User: The target is the small CPxCG-related zinc finger protein from Halobacteria.

Target sequence: MTCPDCGSERVTFGVPEDLRESLPEQSASATLCTHCLRLDPTDAATQDDPDFSAVSDAFPGGDAGVAMALAVGLLDSLALYRSEIADLLERVERGGTDPLLVLDRLAADPEIDPTFDPDRRRTQAEQLLYE

Starting binder: NEILERIIKTAKALKKGPKDESEEKQFVKMFIETLKEVDLNLEILEDFAEIMEKLYKRFEREYDSSEEKNKEILSLYAEIIALLKERIEEKKSQ

Predicted structure:
């Protein structure tokens, strides 16, 4: 399935039960657009180990990758999901990946054109992690 | 802060998707009333402005804007956006 906003490919991934409260619809699965980073719920069947390299090679694997995908996808609504995003970014950190470096890579990537301001959201994400 | 929680809850309800135009109008009116009672920092004001512009466009796509009930809802969204932008400018000049 393609992104409803830009028509680009999307990564489909399963959302672990303990992370579903972070989603607006609390769905068991979601998609992340590889271009504009739009996050949507989905009923589509998912694979156990989603490949986020279609978005960026900076993404971690496994559950940390899912947490990073959810955090990135919620950035367009940061004011609404501040605590959820903070929680997700902490999970990425605990998994051994600096989520701010992932955001820096996304902001610098010419193939990524999000609907939010990536530099502003990177600054906000840093504040959530340290404050 | 009870008032901040109310405005966030209302915005989440709008983004999640009201079931129809009547519910959307109700939530938009609640957002305006709550916005008038709360003092938000610049960061949150800018975030809400972006969100409300997207919700305006979503409503415009989903409903026939030539109908009077829908014109009223679009006008309420425009009022929210104008108020948020006014407050953003005030915060930037402080």
């Amino acid at each position: 399935m393609t992104c409803p906003d830009c028509g680009s490919e999307r990564v489909t991934f399963g959302v672990p039960e303990d992370l579903r409260e972070s989603l607006p619809e609390q769905s068991a699965s979601a998609t992340l657009c590889t271009h504009c980073l739009r996050l949507d719920p989905t009923d589509a069947a998912t694979q156990d180990d989603p490949d986020f390299s279609a978005v960026s090679d900076a993404f971690p694997g496994g559950d940390a990758g899912v947490a990073m995908a959810l955090a990135v996808g919620l950035l367009d609504s940061l004011a609404l999901y501040r605590s959820e995003i903070a929680d997700l970014l902490e999970r990425v950190e605990r998994g051994g990946t600096d989520p701010l470096l992932v955001l820096d890579r996304l902001a610098a990537d010419p193939e990524i054109d999000p609907t939010f301001d990536p530099d502003r959201r990177r600054t906000q994400a840093e504040q959530l992690l340290y404050e | 802060n009870e008032i901040l929680e109310r405005i966030i809850k209302t915005a989440k309800a709008l983004k999640k998707g009201p079931k129809d135009e009547s519910e959307e109008k109700q939530f938009v009116k609640m957002f305006i009333e709550t916005l008038k009672e709360v003092d938000l920092n610049l960061e949150i004001l800018e975030d809400f402005a972006e969100i409300m512009e997207k919700l305006y466009k979503r409503f415009e796509r989903e409903y026939d804007s030539s109908e009077e009930k829908n014109k009223e809802i679009l006008s309420l969204y425009a009022e929210i956006i104008a108020l948020l932008k006014e407050r953003i400018e005030e915060k930037k000049s402080q």

Advisor: Every structure and binding effect described here is a prediction, and none has been measured.

User: What does K12L/K16F do to the starting binder?

Advisor: It gives a poorer predicted binder, so neither swap stays. In the binder's first helix, K12 lies against target L80 and Y81, hydrogen-bonds to the L80 backbone and forms a salt bridge with E84, while K16 only grazes target P24 and E25. The variant cannot be placed reliably. Leucine cannot make those polar bonds, which may matter, but either swap could be responsible.

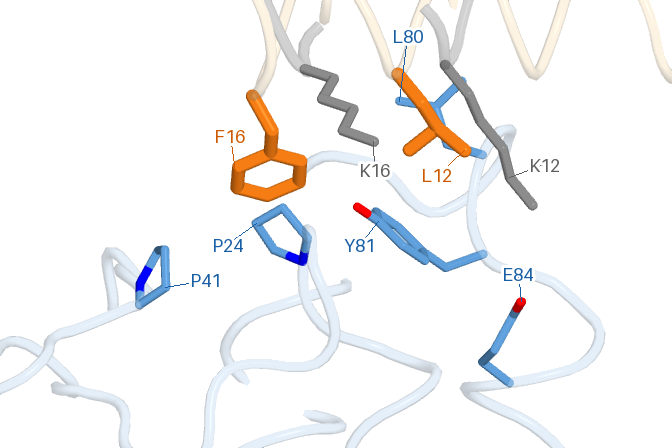
K12L/K16F near target P24, L80, Y81 and E84, with old side chains gray, new ones orange and target residues blue. Dashes in these pictures mark polar contacts in a single prediction; only those that persist from model to model count as bonds in the text.

User: What about A78K in the binder's fourth helix?

Advisor: Predicted binding is essentially unchanged. Neither alanine nor lysine keeps up any contact with the target here, so the added charge has no apparent partner. The starting binder remains the working design.

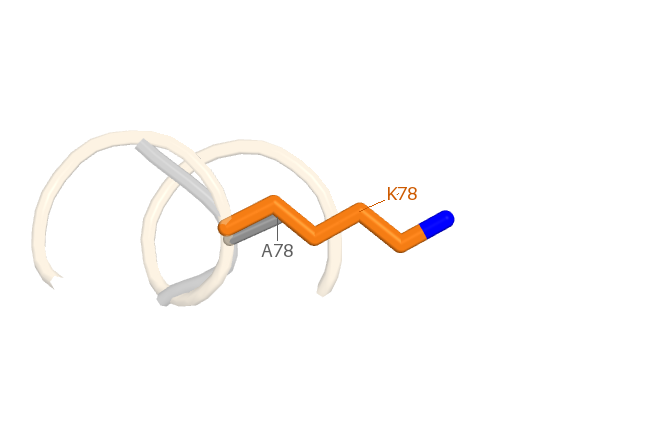
A78K, with no target residue near enough to draw.

User: And E43K, in the third helix?

Advisor: That is a predicted loss, and E43 stays. The glutamate forms a salt bridge with target R82 and hydrogen-bonds to Q124, while its backbone bonds to R120. Lysine brings a positive charge to this arginine-rich patch, and repulsion could explain why no dependable binding arrangement emerges.

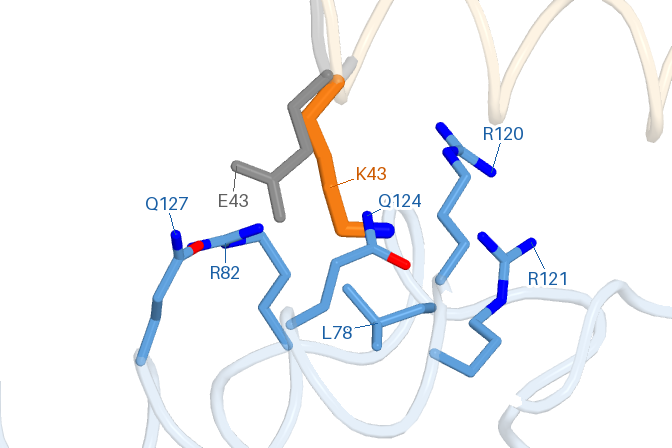
E43K overlaid on the earlier design's pose, near target R82, R120 and Q124.

User: How does A11G/K16A fare?

Advisor: It is predicted to bind far more tightly and becomes the working design. Binder A16 rests on target P24, which the lysine only skimmed, while G11 keeps just a trace of alanine's contact with target L80. Binder K12 also loses its hydrogen bond to the L80 backbone, and K15 stops leaning on L80. Smaller side chains may let the helix settle differently, but the contacts hardly explain so large a gain, and neither swap can be credited alone.

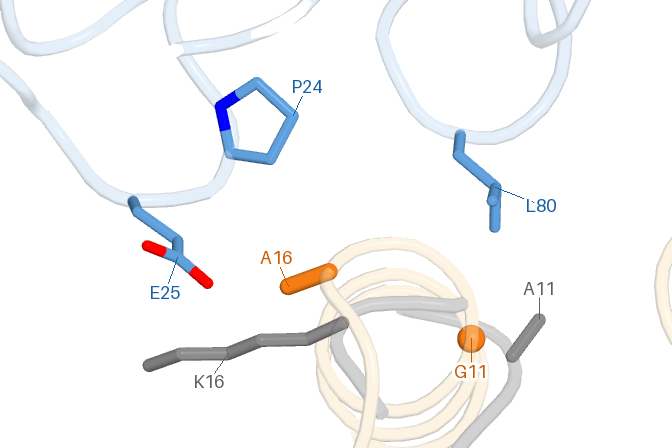
A11G/K16A beside target P24, E25 and L80.

User: What happens with D47Y/R61Y on that background?

Advisor: The result is a large predicted loss, and both are dropped. Binder D47 sits against target A79, pairs with R120 and R121, and hydrogen-bonds to Q124. Binder R61 merely lies near the like-charged target R38. The variant has no trustworthy placement. Replacing a small, well-connected acid with a bulky neutral ring is the likelier cause, though the swaps are not separated.

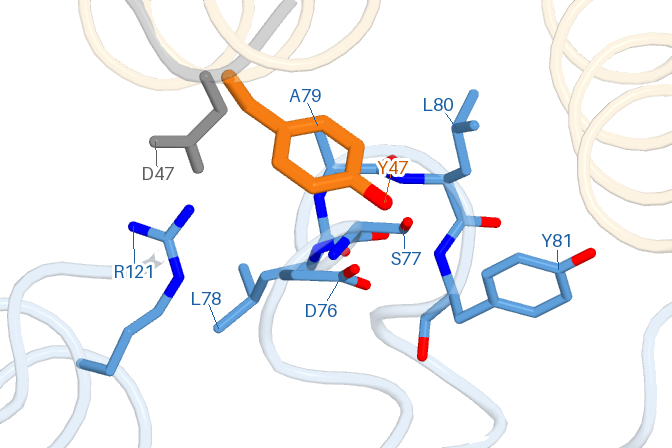
D47Y overlaid on the earlier design's pose, near target A79, L80 and R121.

User: What does I51T do?

Advisor: This variant is expected to be a weaker binder, so I51 stays. From the third helix, the isoleucine nestles against target S77 and L80. Threonine, smaller and more polar, only brushes those two and D76, suggesting that the spot needs enough hydrophobic bulk to reach the leucine.

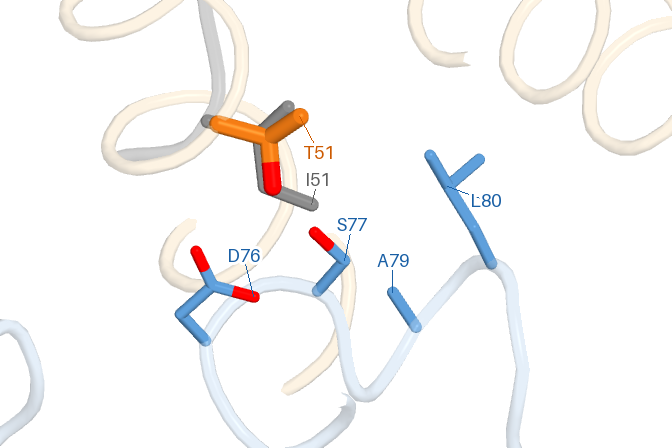
I51T with target D76, S77 and L80.

User: How about E43R?

Advisor: It is predicted to bind more weakly and is set aside. Arginine still lies against target Q124, but glutamate's hydrogen bond to it and salt bridge with R82 are gone. Binder E46 also loses its bridge to target R120. Together with E43K, this suggests the position needs its negative charge.

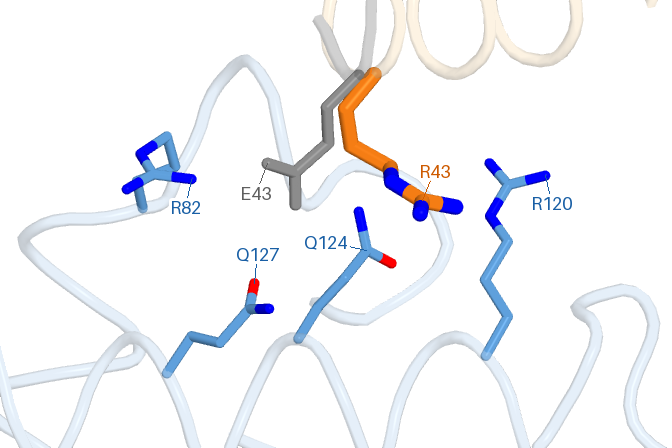
E43R among target R82, R120, Q124 and Q127.

User: And R61K?

Advisor: The prediction stays about level, and the working design keeps R61. Lysine has no lasting contact with the target, so the close approach to the positive target R38 disappears. That apparent repulsion seems to cost little.

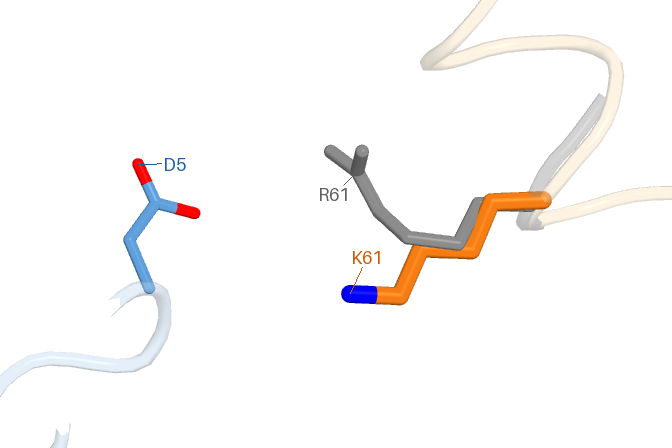
R61K with target D5 nearby.

User: What comes of K54Y?

Advisor: A much poorer predicted binder, which is not kept. In the third helix, K54 lies along target T115 and hydrogen-bonds to it. Tyrosine can form hydrogen bonds too, but holds no stable contact here. Its rigid ring may be unable to follow the flexible lysine's path to that loop.

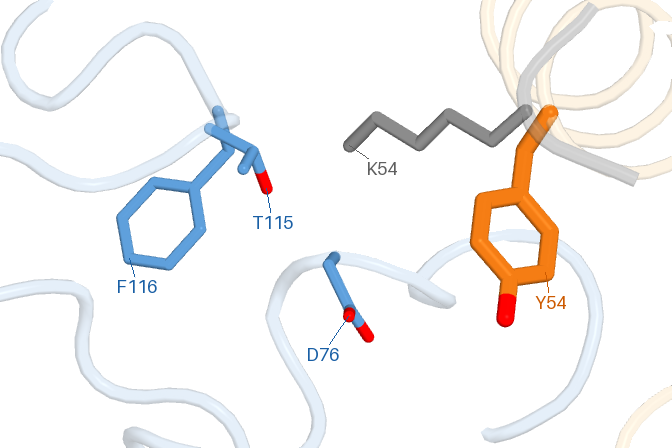
K54Y near target D76, T115 and F116.

User: What about I8L/G11E in the first helix?

Advisor: The pair is expected to bind much more weakly, and both swaps are discarded. Binder I8 presses on target L80 and G11 just grazes it, whereas the variant's position on the target is uncertain. Glutamate may crowd a charge against that hydrophobic residue, or leucine's different branching may fit badly.

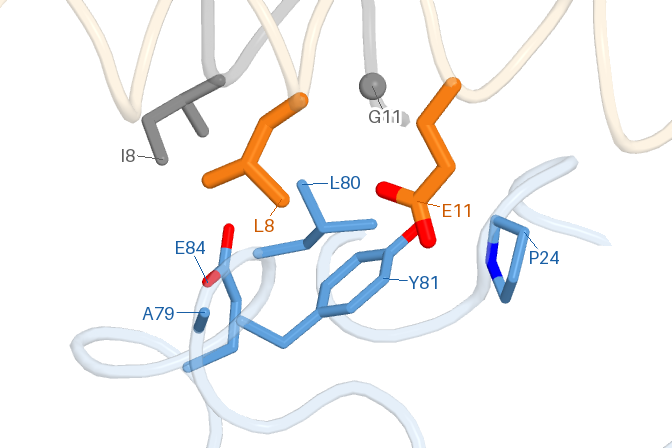
I8L/G11E overlaid on the earlier design's pose, near target A79, L80 and Y81.

User: How does K12M/E50D turn out?

Advisor: It brings a large predicted loss, leaving the working design as it is. Binder K12 covers target L80 and Y81 and pairs with E84, while E50 bridges target R120 and R121. No convincing complex is predicted for the variant. Methionine lacks lysine's charge and aspartate lacks glutamate's reach, so salt bridges could suffer on both helices, in unknown proportions.

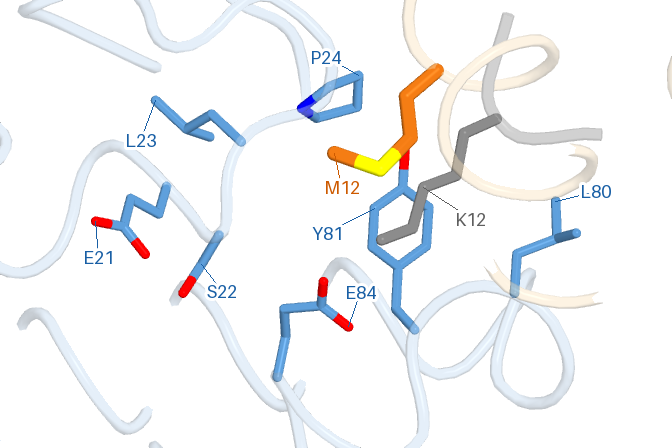
K12M overlaid on the earlier design's pose, near target L80, Y81 and E84.

User: And K15M/E46D?

Advisor: Predicted binding is far weaker, so neither carries forward. Binder K15 forms a salt bridge with target D76 and a hydrogen bond to S77, which methionine trades for contact with L80. The shorter D46 scarcely reaches target R120, where E46 makes a salt bridge. Elsewhere, binder A16 leaves target P24 and binder K54 picks up a bridge to D76. That new bridge apparently cannot compensate, though the blame cannot be divided between the swaps.

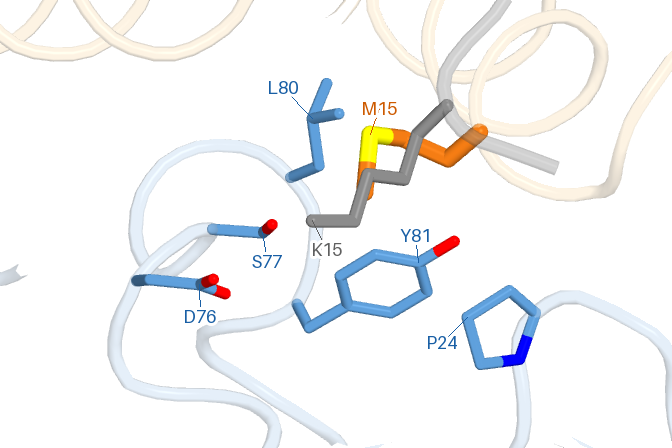
K15M with target P24, D76, S77 and L80.

User: What does K54E do?

Advisor: It makes a poorer predicted binder, and K54 stays. Like tyrosine, glutamate loses both the hydrogen bond and the close fit with target T115. Its charge may also be unwelcome near target D76, but the shared loss of T115 is the simpler explanation.

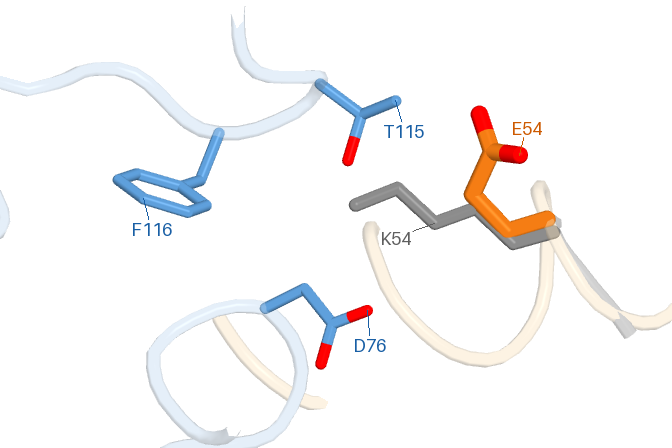
K54E near target D76, T115 and F116.

User: What about I8T?

Advisor: That swap is a predicted loss and is left behind. Threonine still sits against target L80, as isoleucine does, so no contact partner changes. Presumably its smaller, partly polar side chain covers the leucine less well.

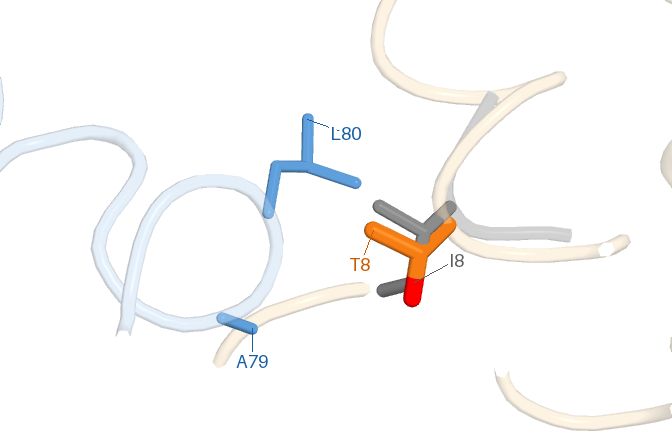
I8T beside target A79 and L80.

User: How does E43K/F48A do?

Advisor: It is expected to be a far weaker binder and is not adopted. Binder E43 normally engages target R82 and Q124, and F48 covers target A79 and L80. With both replaced, the binding arrangement is unclear. E43K alone is already unfavorable in the starting binder, and alanine probably leaves the hydrophobic patch underfilled, but its share is not isolated.

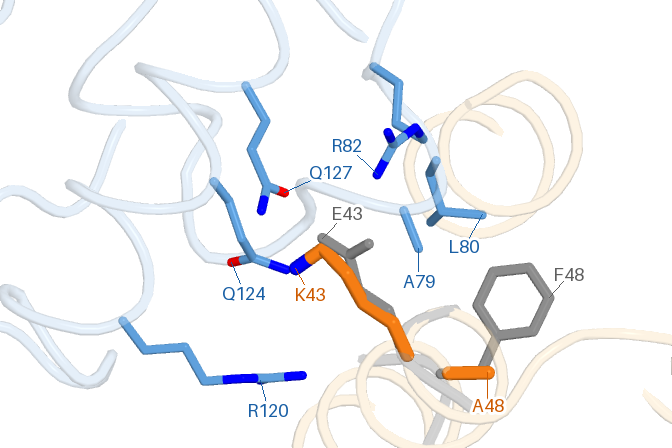
E43K/F48A overlaid on the earlier design's pose, near target A79, L80, R82 and Q124.

User: And L55F, in the third helix?

Advisor: This is a better predicted binder, and L55F joins A11G/K16A in the working design. Neither leucine nor phenylalanine touches the target consistently, so the contacts do not explain the gain. The larger ring might improve packing within the binder, but that is conjecture.

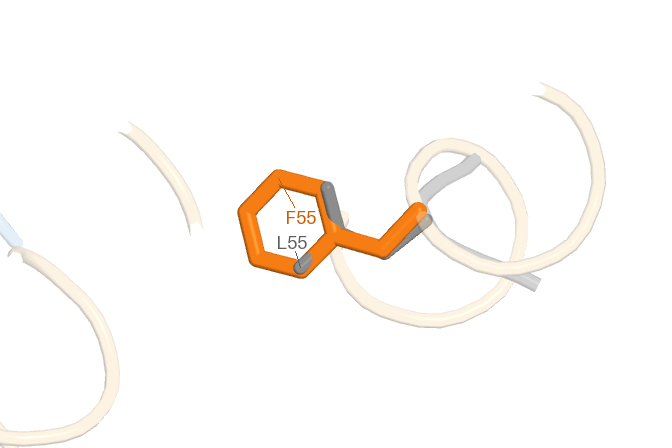
L55F, with no target residue close enough to show.

User: What happens with F48Q/I51Y?

Advisor: The variant is predicted to bind much more weakly, and neither swap is retained. Binder F48 and I51 together flank target L80, also touching A79 and S77 respectively. The variant's placement is doubtful. Glutamine adds polarity and tyrosine adds bulk, either of which could spoil this hydrophobic fit.

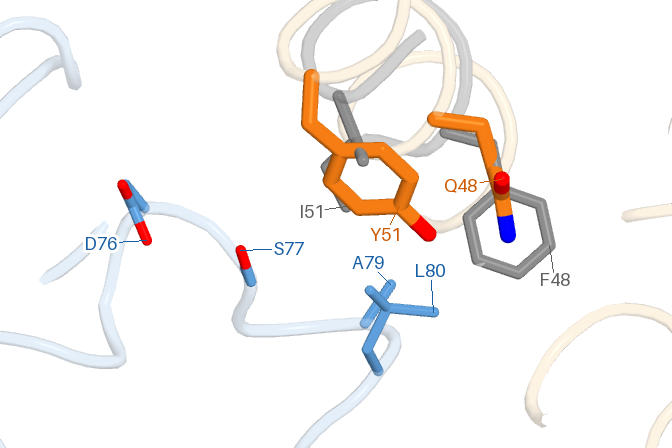
F48Q/I51Y near target D76, S77, A79 and L80.

User: What about F48L?

Advisor: There is little predicted difference, so the working design keeps F48. Leucine lies against the same target residues, A79 and L80. The position seems to need a sizeable hydrophobic side chain, which does not have to be aromatic.

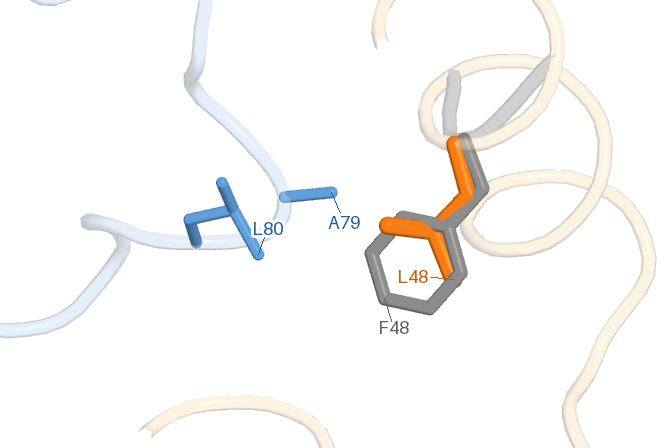
F48L beside target A79 and L80.

User: And K15F?

Advisor: It causes a large predicted loss, so K15 stays. Phenylalanine keeps lysine's contact with target P24 and S77 and adds L80 and Y81, but gives up the D76 salt bridge and S77 hydrogen bond. Binder E43 also loses its bridge to target R82, and K54 its bond to T115. Extra hydrophobic contact seems a poor substitute for lysine's polar bonds, consistent with the round containing K15M.

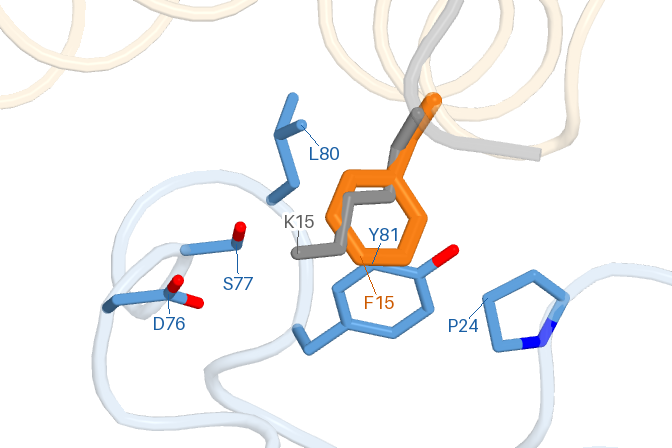
K15F among target P24, D76, S77, L80 and Y81.

User: Which design comes out best overall?

Advisor: The one carrying A11G/K16A/L55F, which has a confidently modelled interface and is predicted to bind far more tightly than the starting binder.

Final sequence: NEILERIIKTGKALKAGPKDESEEKQFVKMFIETLKEVDLNLEILEDFAEIMEKFYKRFEREYDSSEEKNKEILSLYAEIIALLKERIEEKKSQ

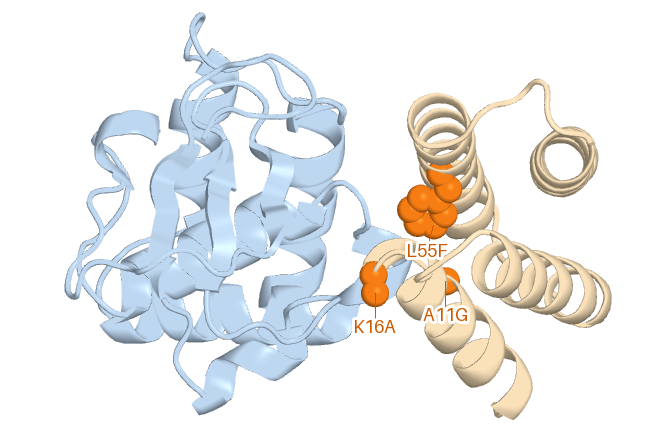
The final complex, with the target pale blue, the binder pale orange and side chains that differ from the start as orange spheres.

User: What does this target want from a binder?

Advisor: The predictions favor hydrophobic cover for target L80 and its neighbors, supplied by binder I8, I51 and either phenylalanine or leucine at 48. Beside that, they favor an acidic face of E43, D47, E46 and E50 toward target R82, R120, R121 and Q124, though only position 43 is tested alone. Lysines complete the interface: binder K15 meets target D76 and S77, K54 meets T115, and K12, changed only in pairs, meets E84.

The small residues G11 and A16 are favored as a pair, as is F55, for reasons the contacts leave unclear. The predictions argue against a positive charge at binder position 43, threonine at 8 or 51, and replacements for K15 or K54 that give up their polar bonds. Shortening the glutamates at 46 and 50 also looks risky, although that evidence comes only from double swaps.